# Mutating a minibinder against a phage antirepressor KilAC domain

The target is a phage antirepressor KilAC domain-containing protein from Eubacteriales, possibly just one domain of it.

Target sequence: MNQIASSKNSLLVREVAKVISKSNGIIIGEKRLYEKLRVWGLVFKNSTEPKQFAVEKGYLETVEGTRETSTGVFTYRTTRVTGKGQEYILKRLLKEEEEQLSMLS

Starting minibinder: DEKEIEKFVSDLEKDVDKFIKESDNMSDEEYDEFKKGILKKARKIIDKAKEIGVKDPEEKERVKRAFVILFVQLAFESEEKAEILAELKKALQ

Modelled complex:
Amino acid sequence: MNQIASSKNSLLVREVAKVISKSNGIIIGEKRLYEKLRVWGLVFKNSTEPKQFAVEKGYLETVEGTRETSTGVFTYRTTRVTGKGQEYILKRLLKEEEEQLSMLS
Amino acid sequence: DEKEIEKFVSDLEKDVDKFIKESDNMSDEEYDEFKKGILKKARKIIDKAKEIGVKDPEEKERVKRAFVILFVQLAFESEEKAEILAELKKALQ
């Protein structure tokens, strides 16, 4: 019945943050999750745009929409996280504490 | 002297906890300023630890744990993180 179980489709980054926070004891919002994606090299700096590596790995995708105005039809692009991307993000977040502690010992 | 580092660590821990709980509701300006404040406090701990040393094993572990939480909760570029970690390791021996 849950969003993940009933949906094969991608989620917005904000939605991924909610799912991770709800299910895994990790408190992370959209802003901090995007910052992680940027430093992990999945999203361009100061942007929501996926890097090609993230698209090629199947972690992120861009979904295009259209909007009609009096001057024409315009497209816009939205970043979404695939199911594979959601799993990658969760695994990386869960391991981060262990990795940092190891680097200090 | 011996309590200054403990106080700086406590201040850092409180700010990081507040960031975890409130950052998504901050304006972009508040978010950036809060992160800058946290980093300033982290550098103050490193500077003080280099100056006077941290000999108590329990205090060393508290400092290490505070920085682990910092790195997990705040995003850093790999080079920036490596620089901070190197400085911290020197400060703690």

Every structure and binding outcome here is a computational prediction, not an assay result.

## 1. F67N, V72A, A82V, L85F

This mutant behaves as a severely compromised binder in the prediction, compared with the starting design, our baseline. In the baseline, Val72 on binder helix 3 rests against target Glu96 and Glu97, and Leu85 on helix 4 meets target Met103 and Leu104. Phe67 and Ala82 make no lasting target contact, so changing them might instead disturb the binder's fold. The mutant has no reliable bound position, and no single mutation can be blamed.

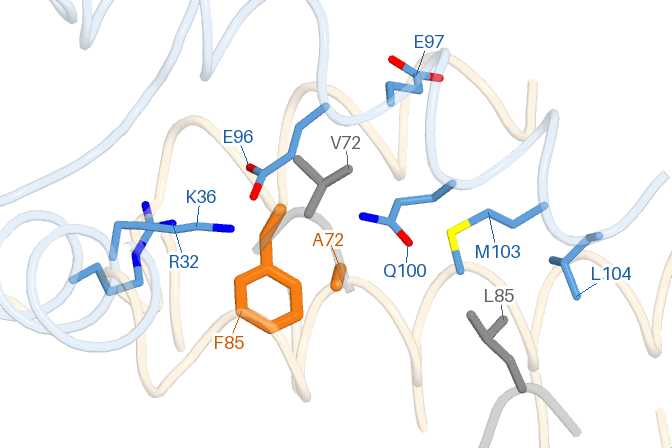
V72A and L85F overlaid on the baseline pose near target Glu96, Glu97, Met103 and Leu104, with old side chains gray, new ones orange and target residues blue. Throughout, dashed lines are the polar contacts of just the one model drawn; only those that persist from model to model count as bonds in the text.

## 2. E77K

Predicted binding for E77K is about equal to the baseline's. Glu77, in a binder loop, forms a salt bridge with target Lys45, whereas Lys77 only grazes target Val39. Reversing the charge costs so little that the bridge is probably dispensable. The baseline stays.

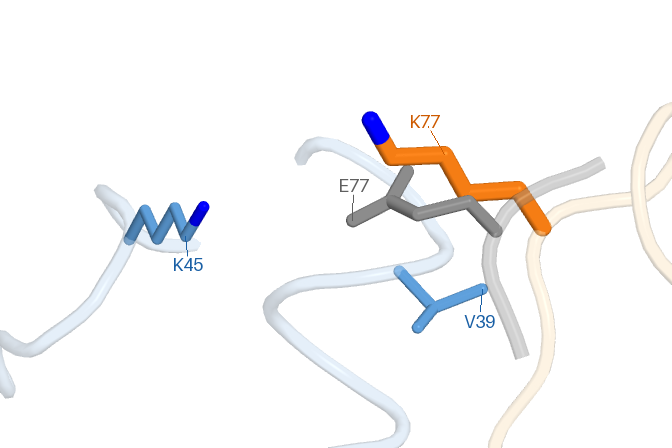
E77K with target Val39 and Lys45.

## 3. D24Q, D28N, F71Y, L85F

Together, these mutations are a probable large impairment. Binder Asp24, on helix 1, hydrogen-bonds to the backbone of target Glu30 and Lys31, while Asp28, on helix 2, forms a salt bridge with that lysine. Neutralizing both may loosen this patch. But binder Phe71, against target Gln100, and Leu85 change too, and the uncertain pose leaves the cause open.

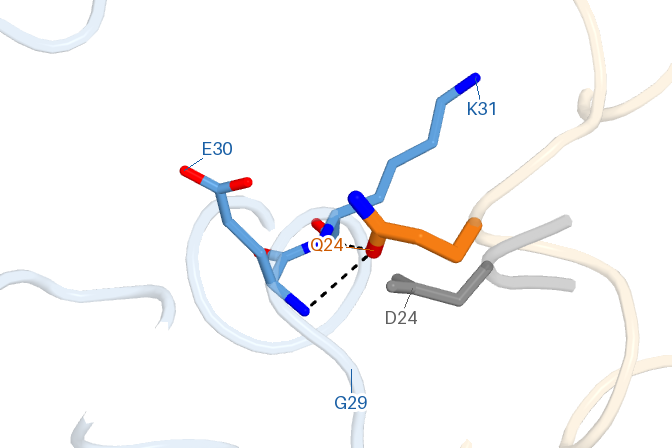
D24Q with target Gly29, Glu30 and Lys31.

## 4. F19D, D24H, S27F, K64I

With these mutations, binding is likely to be far poorer. Binder Phe19, on helix 1, normally lies against target Arg32, and Lys64, on helix 3, against target Leu104. The mutant replaces both, loses the Asp24 carboxylate and puts a bulky ring at loop position 27, beside target Lys31. Any of these could explain why no convincing complex emerges.

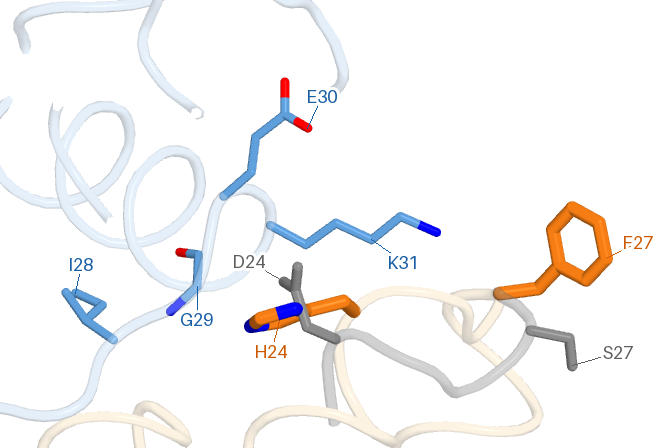
D24H and S27F with target Ile28, Gly29, Glu30 and Lys31.

## 5. D28Q, Y31F, A75R, L88A

This mutant's complex is likely much looser than the baseline's. Binder Tyr31, on helix 2, lies along target Lys31, Arg32 and Glu35, and Ala75, in a loop, nestles against target Glu35, Lys36 and Val39. Arginine may be too big for the latter spot. The mutant also gives up the Asp28 charge and shortens Leu88, which touches target Leu104. Its placement is unresolved, and these effects cannot be separated.

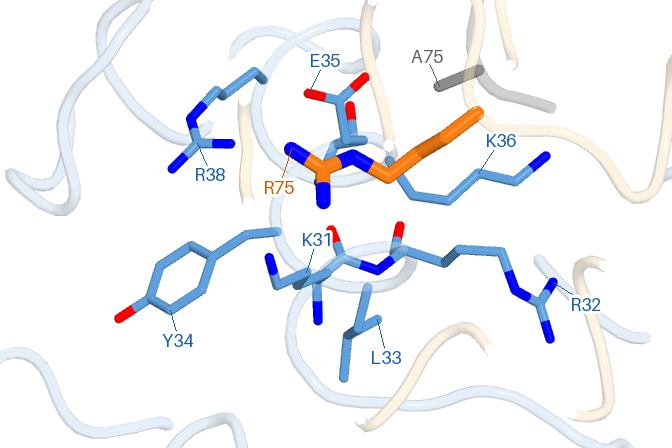
A75R overlaid on the baseline pose near target Arg32, Glu35 and Lys36.

## 6. I20T, D24E, K64H, L74A

Modelled binding deteriorates sharply with this set, leaving no trustworthy pose. Binder Ile20, on helix 1, makes a hydrophobic contact with target Ile27 that polar threonine may serve less well. Glu24 keeps the aspartate's charge but may overshoot the target backbone. The changes at Lys64 and at Leu74, which skims target Lys36, are also possible causes.

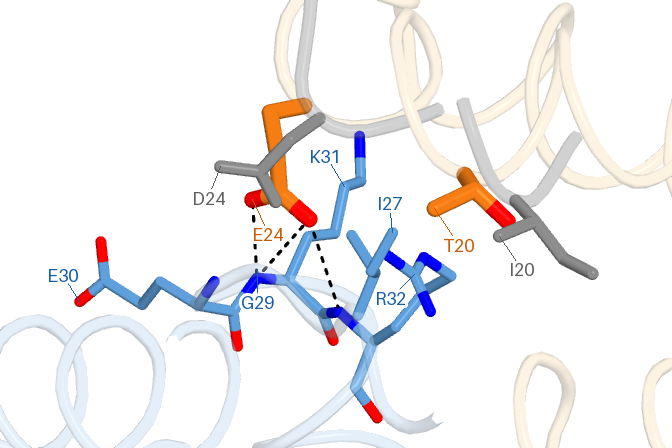
D24E and I20T with target Ile27, Gly29, Glu30 and Lys31.

## 7. Y31F

On its own, Y31F behaves as a greatly improved binder in the prediction. Like tyrosine, Phe31 lies along target Lys31, Arg32 and Glu35, whose carbon stems can shelter a ring. Elsewhere, binder Asp24 gains contact with target Glu30, and binder Val68 trades target Glu97 for Leu104. Hydrogen bonds from binder Ser23 and Phe71 to the target disappear.

The contacts do not readily explain so large a gain, though shedding a hydroxyl may make the ring easier to bury. Mutant 5 evidently suffered from its other mutations or their combination. Y31F becomes the baseline.

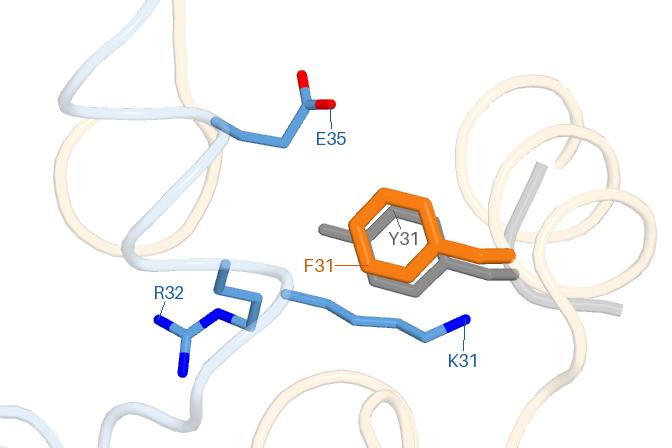
Y31F with target Lys31, Arg32 and Glu35.

## 8. Q73K

Predicted binding for Q73K is far worse than for the new baseline. Binder Gln73, on helix 3, hydrogen-bonds to target Arg32 through both backbone and side chain. Lysine's side chain cannot accept a hydrogen bond and brings a positive charge toward the arginine, which plausibly explains the loss of a dependable pose.

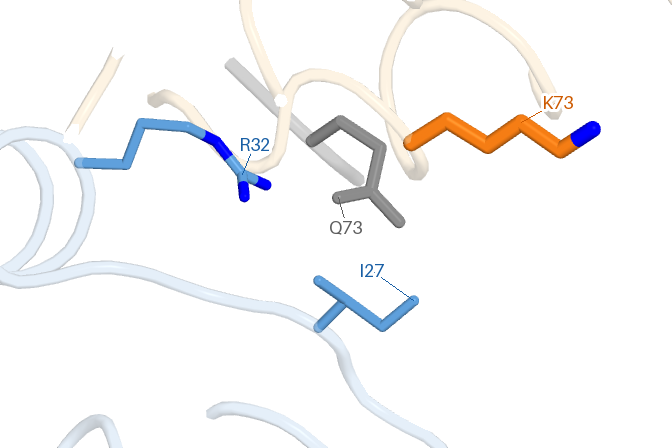
Q73K overlaid on the baseline pose near target Ile27 and Arg32.

## 9. V72L

V72L is a probable major impairment. In this baseline, binder Val72 fits against target Glu97 and Gln100 while its backbone hydrogen-bonds to target Lys36. Leucine is also hydrophobic, but longer and differently branched. The mutant finds no clear seat on the target, suggesting that shape matters here.

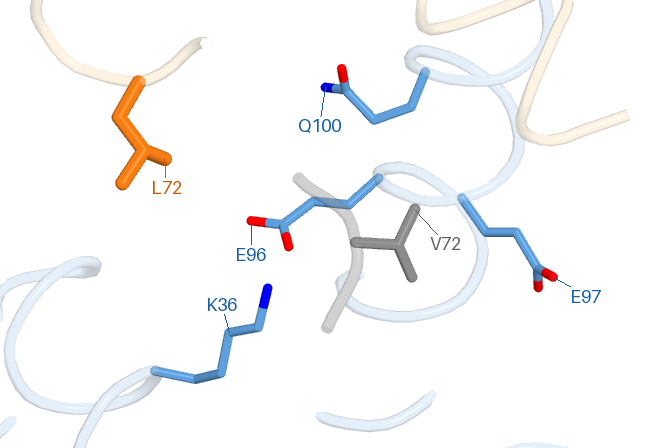
V72L overlaid on the baseline pose near target Lys36, Glu96, Glu97 and Gln100.

## 10. F31N

With F31N, binding is likely to be much poorer, and the pose becomes uncertain. Small, polar asparagine cannot cover target Lys31, Arg32 and Glu35 as the ring does. Taken with Y31F, this suggests that binder position 31 favors a broad, nonpolar face.

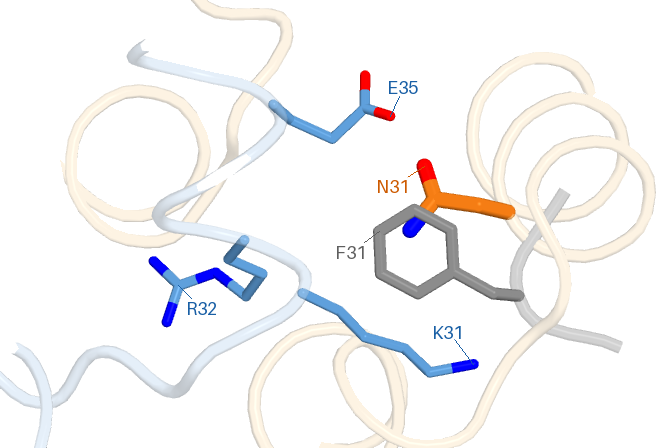
F31N overlaid on the baseline pose near target Lys31, Arg32 and Glu35.

## 11. F76V

The F76V complex is likely about as tight as the baseline's. Either side chain at this binder loop position only brushes target Val39, so the ring apparently adds little. Binder Asp24 loses its side contact with target Glu30 at no evident cost. The mutation is not adopted here.

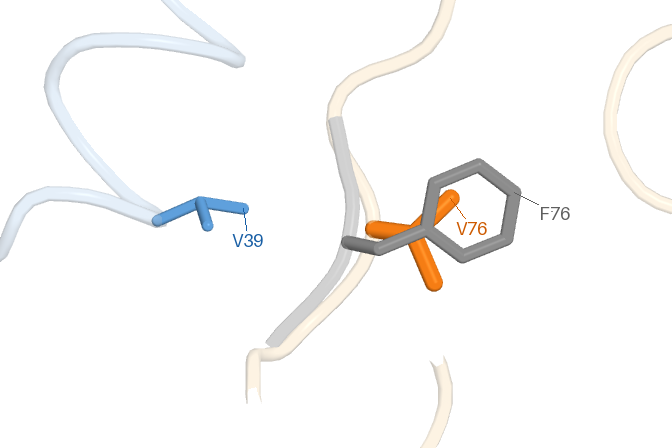
F76V with target Val39.

## 12. R65K

Modelled binding holds steady with R65K. Neither arginine nor lysine at this spot on binder helix 3 keeps a consistent target contact, and the charge is preserved. The baseline keeps Arg65.

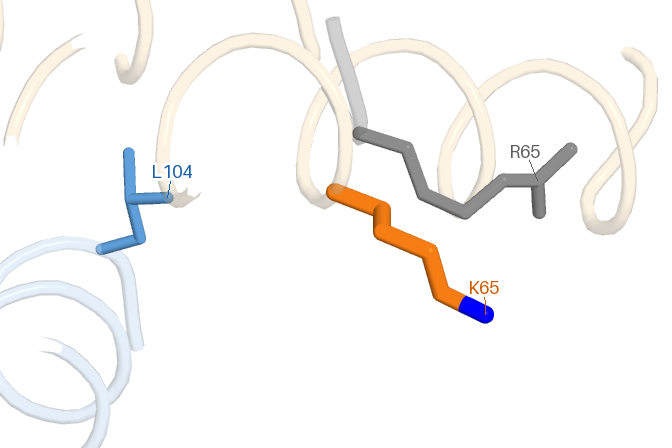
R65K with target Leu104.

## 13. I20V, A75G, F76V, L85F

This mutant behaves as an improved binder in the prediction. Binder Val20 retains the contact with target Ile27, and Val76 still just grazes target Val39. Gly75 exchanges alanine's packing for a backbone hydrogen bond to target Glu35, perhaps because glycine frees the loop to adjust. Phe85 spans target Gln100, Met103 and Leu104, where this baseline's leucine reaches only Met103.

Elsewhere, binder Arg65 gains a salt bridge to target Glu97, binder Lys35 settles against target Glu35, and the backbone of binder Phe71 bonds to target Lys36 again. Binder Val68 loses target Leu104.

F76V alone made little difference, and the others are not isolated, so the credit belongs to the set. L85F, also present in mutants 1 and 3, is at least tolerated in this company. All four mutations enter the baseline.

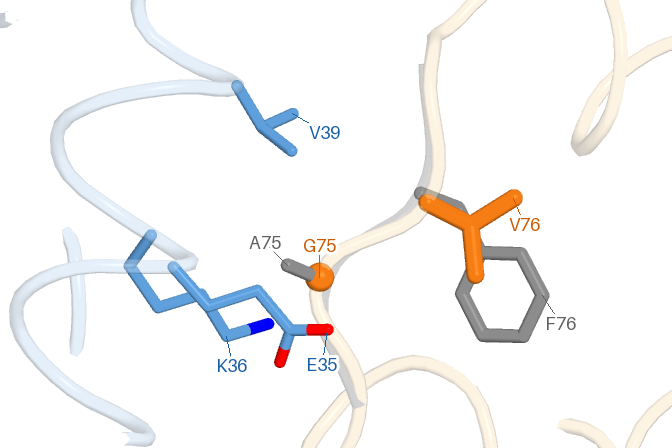
A75G and F76V with target Glu35, Lys36 and Val39.

## 14. D24K

Predicted binding for D24K falls far below the baseline's. Binder Asp24 sits against target Gly29 and Glu30 and bonds to the backbone of Glu30 and Lys31. A target helix begins here, and its exposed backbone NH groups suit a short carboxylate. Lysine cannot play that role, and no reliable pose remains. The earlier glutamine, histidine and glutamate mutants fit this reading, although each carried other mutations.

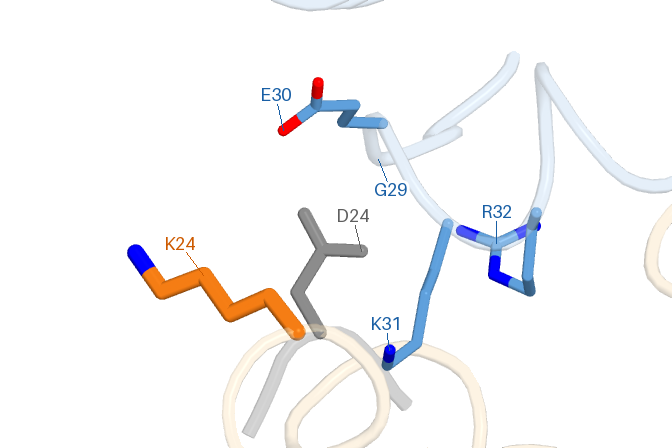
D24K with target Gly29, Glu30, Lys31 and Arg32.

## 15. V63I

V63I is a probable wash. This position on binder helix 3 has no persistent target contact with either residue, and the extra carbon seems easily accommodated. Val63 stays.

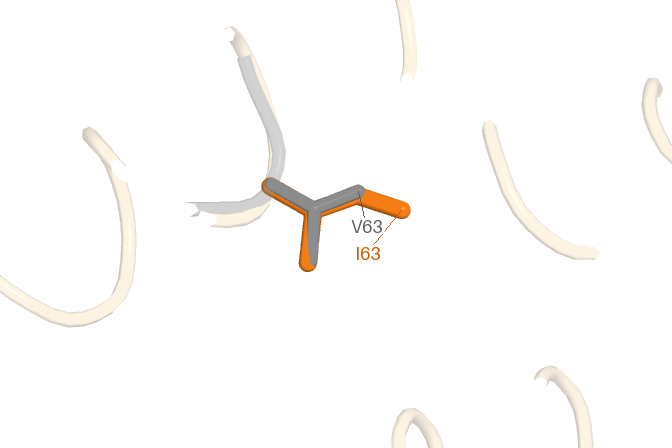
V63I, with no target residue close enough to draw.

## 16. F19Y

With F19Y, binding is likely to be comparable. Binder Tyr19 keeps the contact with target Arg32 and adds a hydrogen bond to target Glu35, while binder Lys89 gains one to the backbone of target Met103. These may merely replace bonds to water, bringing no clear benefit. Phe19 stays.

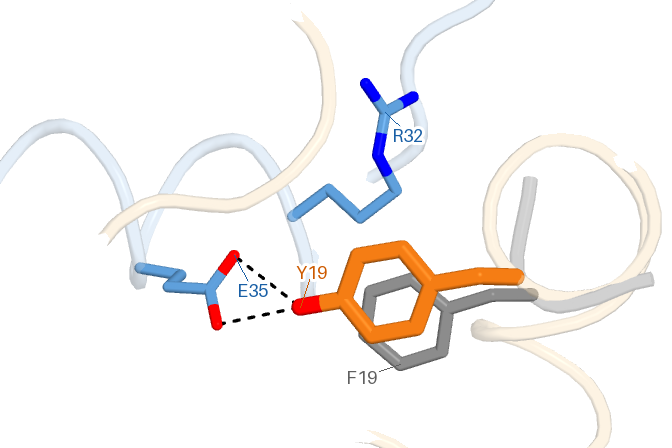
F19Y with target Arg32 and Glu35.

## 17. L74F

The L74F complex is likely much looser than the baseline's. Binder loop residue 74 keeps its backbone hydrogen bond to target Lys36, but its neighbors suffer. Phe71 loses target Gln100, Val72 loses target Glu96, and Gln73 loses its backbone bond to target Arg32. The larger ring may displace this stretch, and a regained bond from binder Ser23 to target Arg32 does not compensate.

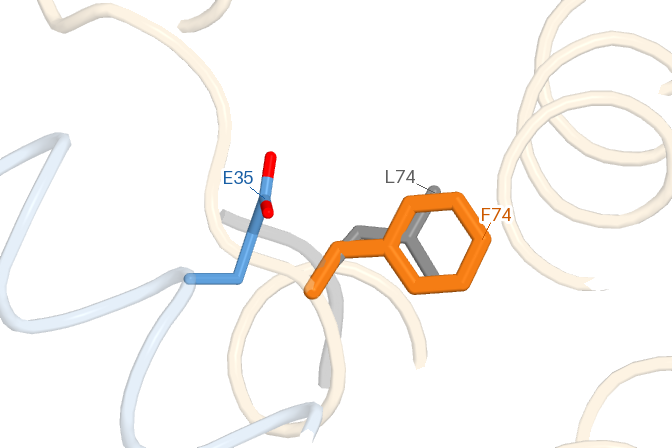
L74F with target Glu35.

## 18. K35R, R65I, F71A, K81R

Modelled binding deteriorates steeply with these mutations. R65I removes the salt bridge to target Glu97, and F71A removes the ring against target Gln100. The arginines preserve charge but alter the shape of binder Lys35, paired with target Glu35, and Lys81, which meets target Gln100 and Met103. With no credible pose, the loss cannot be assigned to any one mutation.

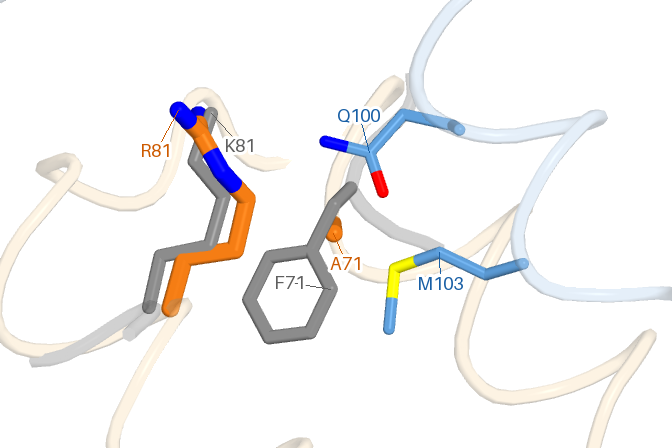
F71A and K81R with target Gln100 and Met103.

## What this target wants from a binder

The best design is mutant 13, which carries I20V, Y31F, A75G, F76V and L85F and is predicted to bind far better than the start.

Final sequence: DEKEIEKFVSDLEKDVDKFVKESDNMSDEEFDEFKKGILKKARKIIDKAKEIGVKDPEEKERVKRAFVILFVQLGVESEEKAEIFAELKKALQ

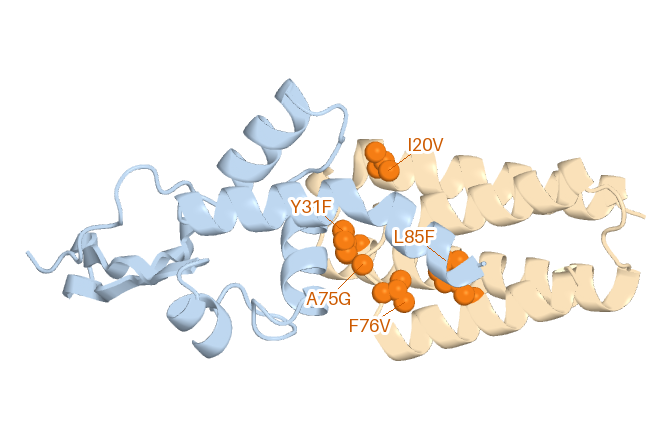
The final complex, with the target pale blue, the binder pale orange and side chains that differ from the start as orange spheres.

Along the target's stretch from Gly29 to Lys36, the predictions favor a short acidic side chain at binder position 24, a nonpolar ring at 31 and a hydrogen-bonding glutamine at 73. Phe31 is the clearest single gain. The backbone of binder residues 71 to 75 also bonds to this stretch, with compact Val72 and Leu74 preferred over the larger replacements tried alone.

Against the target's helix from Glu96 to Leu104, the best design presents hydrophobic Val68, Phe71, Val72 and Phe85, along with Lys64, Arg65 and Lys81. Of these, only valine's role at 72 is pinned down by a single mutation. Likewise, Val20, Gly75 and Phe85 are supported only as part of a set, and the salt bridges of binder Asp28 and Lys35 are never tested alone.

The predictions argue against lysine at binder positions 24 or 73, a small polar residue at 31, and extra bulk at 72 or 74. Positions 19, 63, 65, 76 and 77 tolerate the single swaps tried, and they show that gaining a hydrogen bond or losing a salt bridge need not change predicted binding.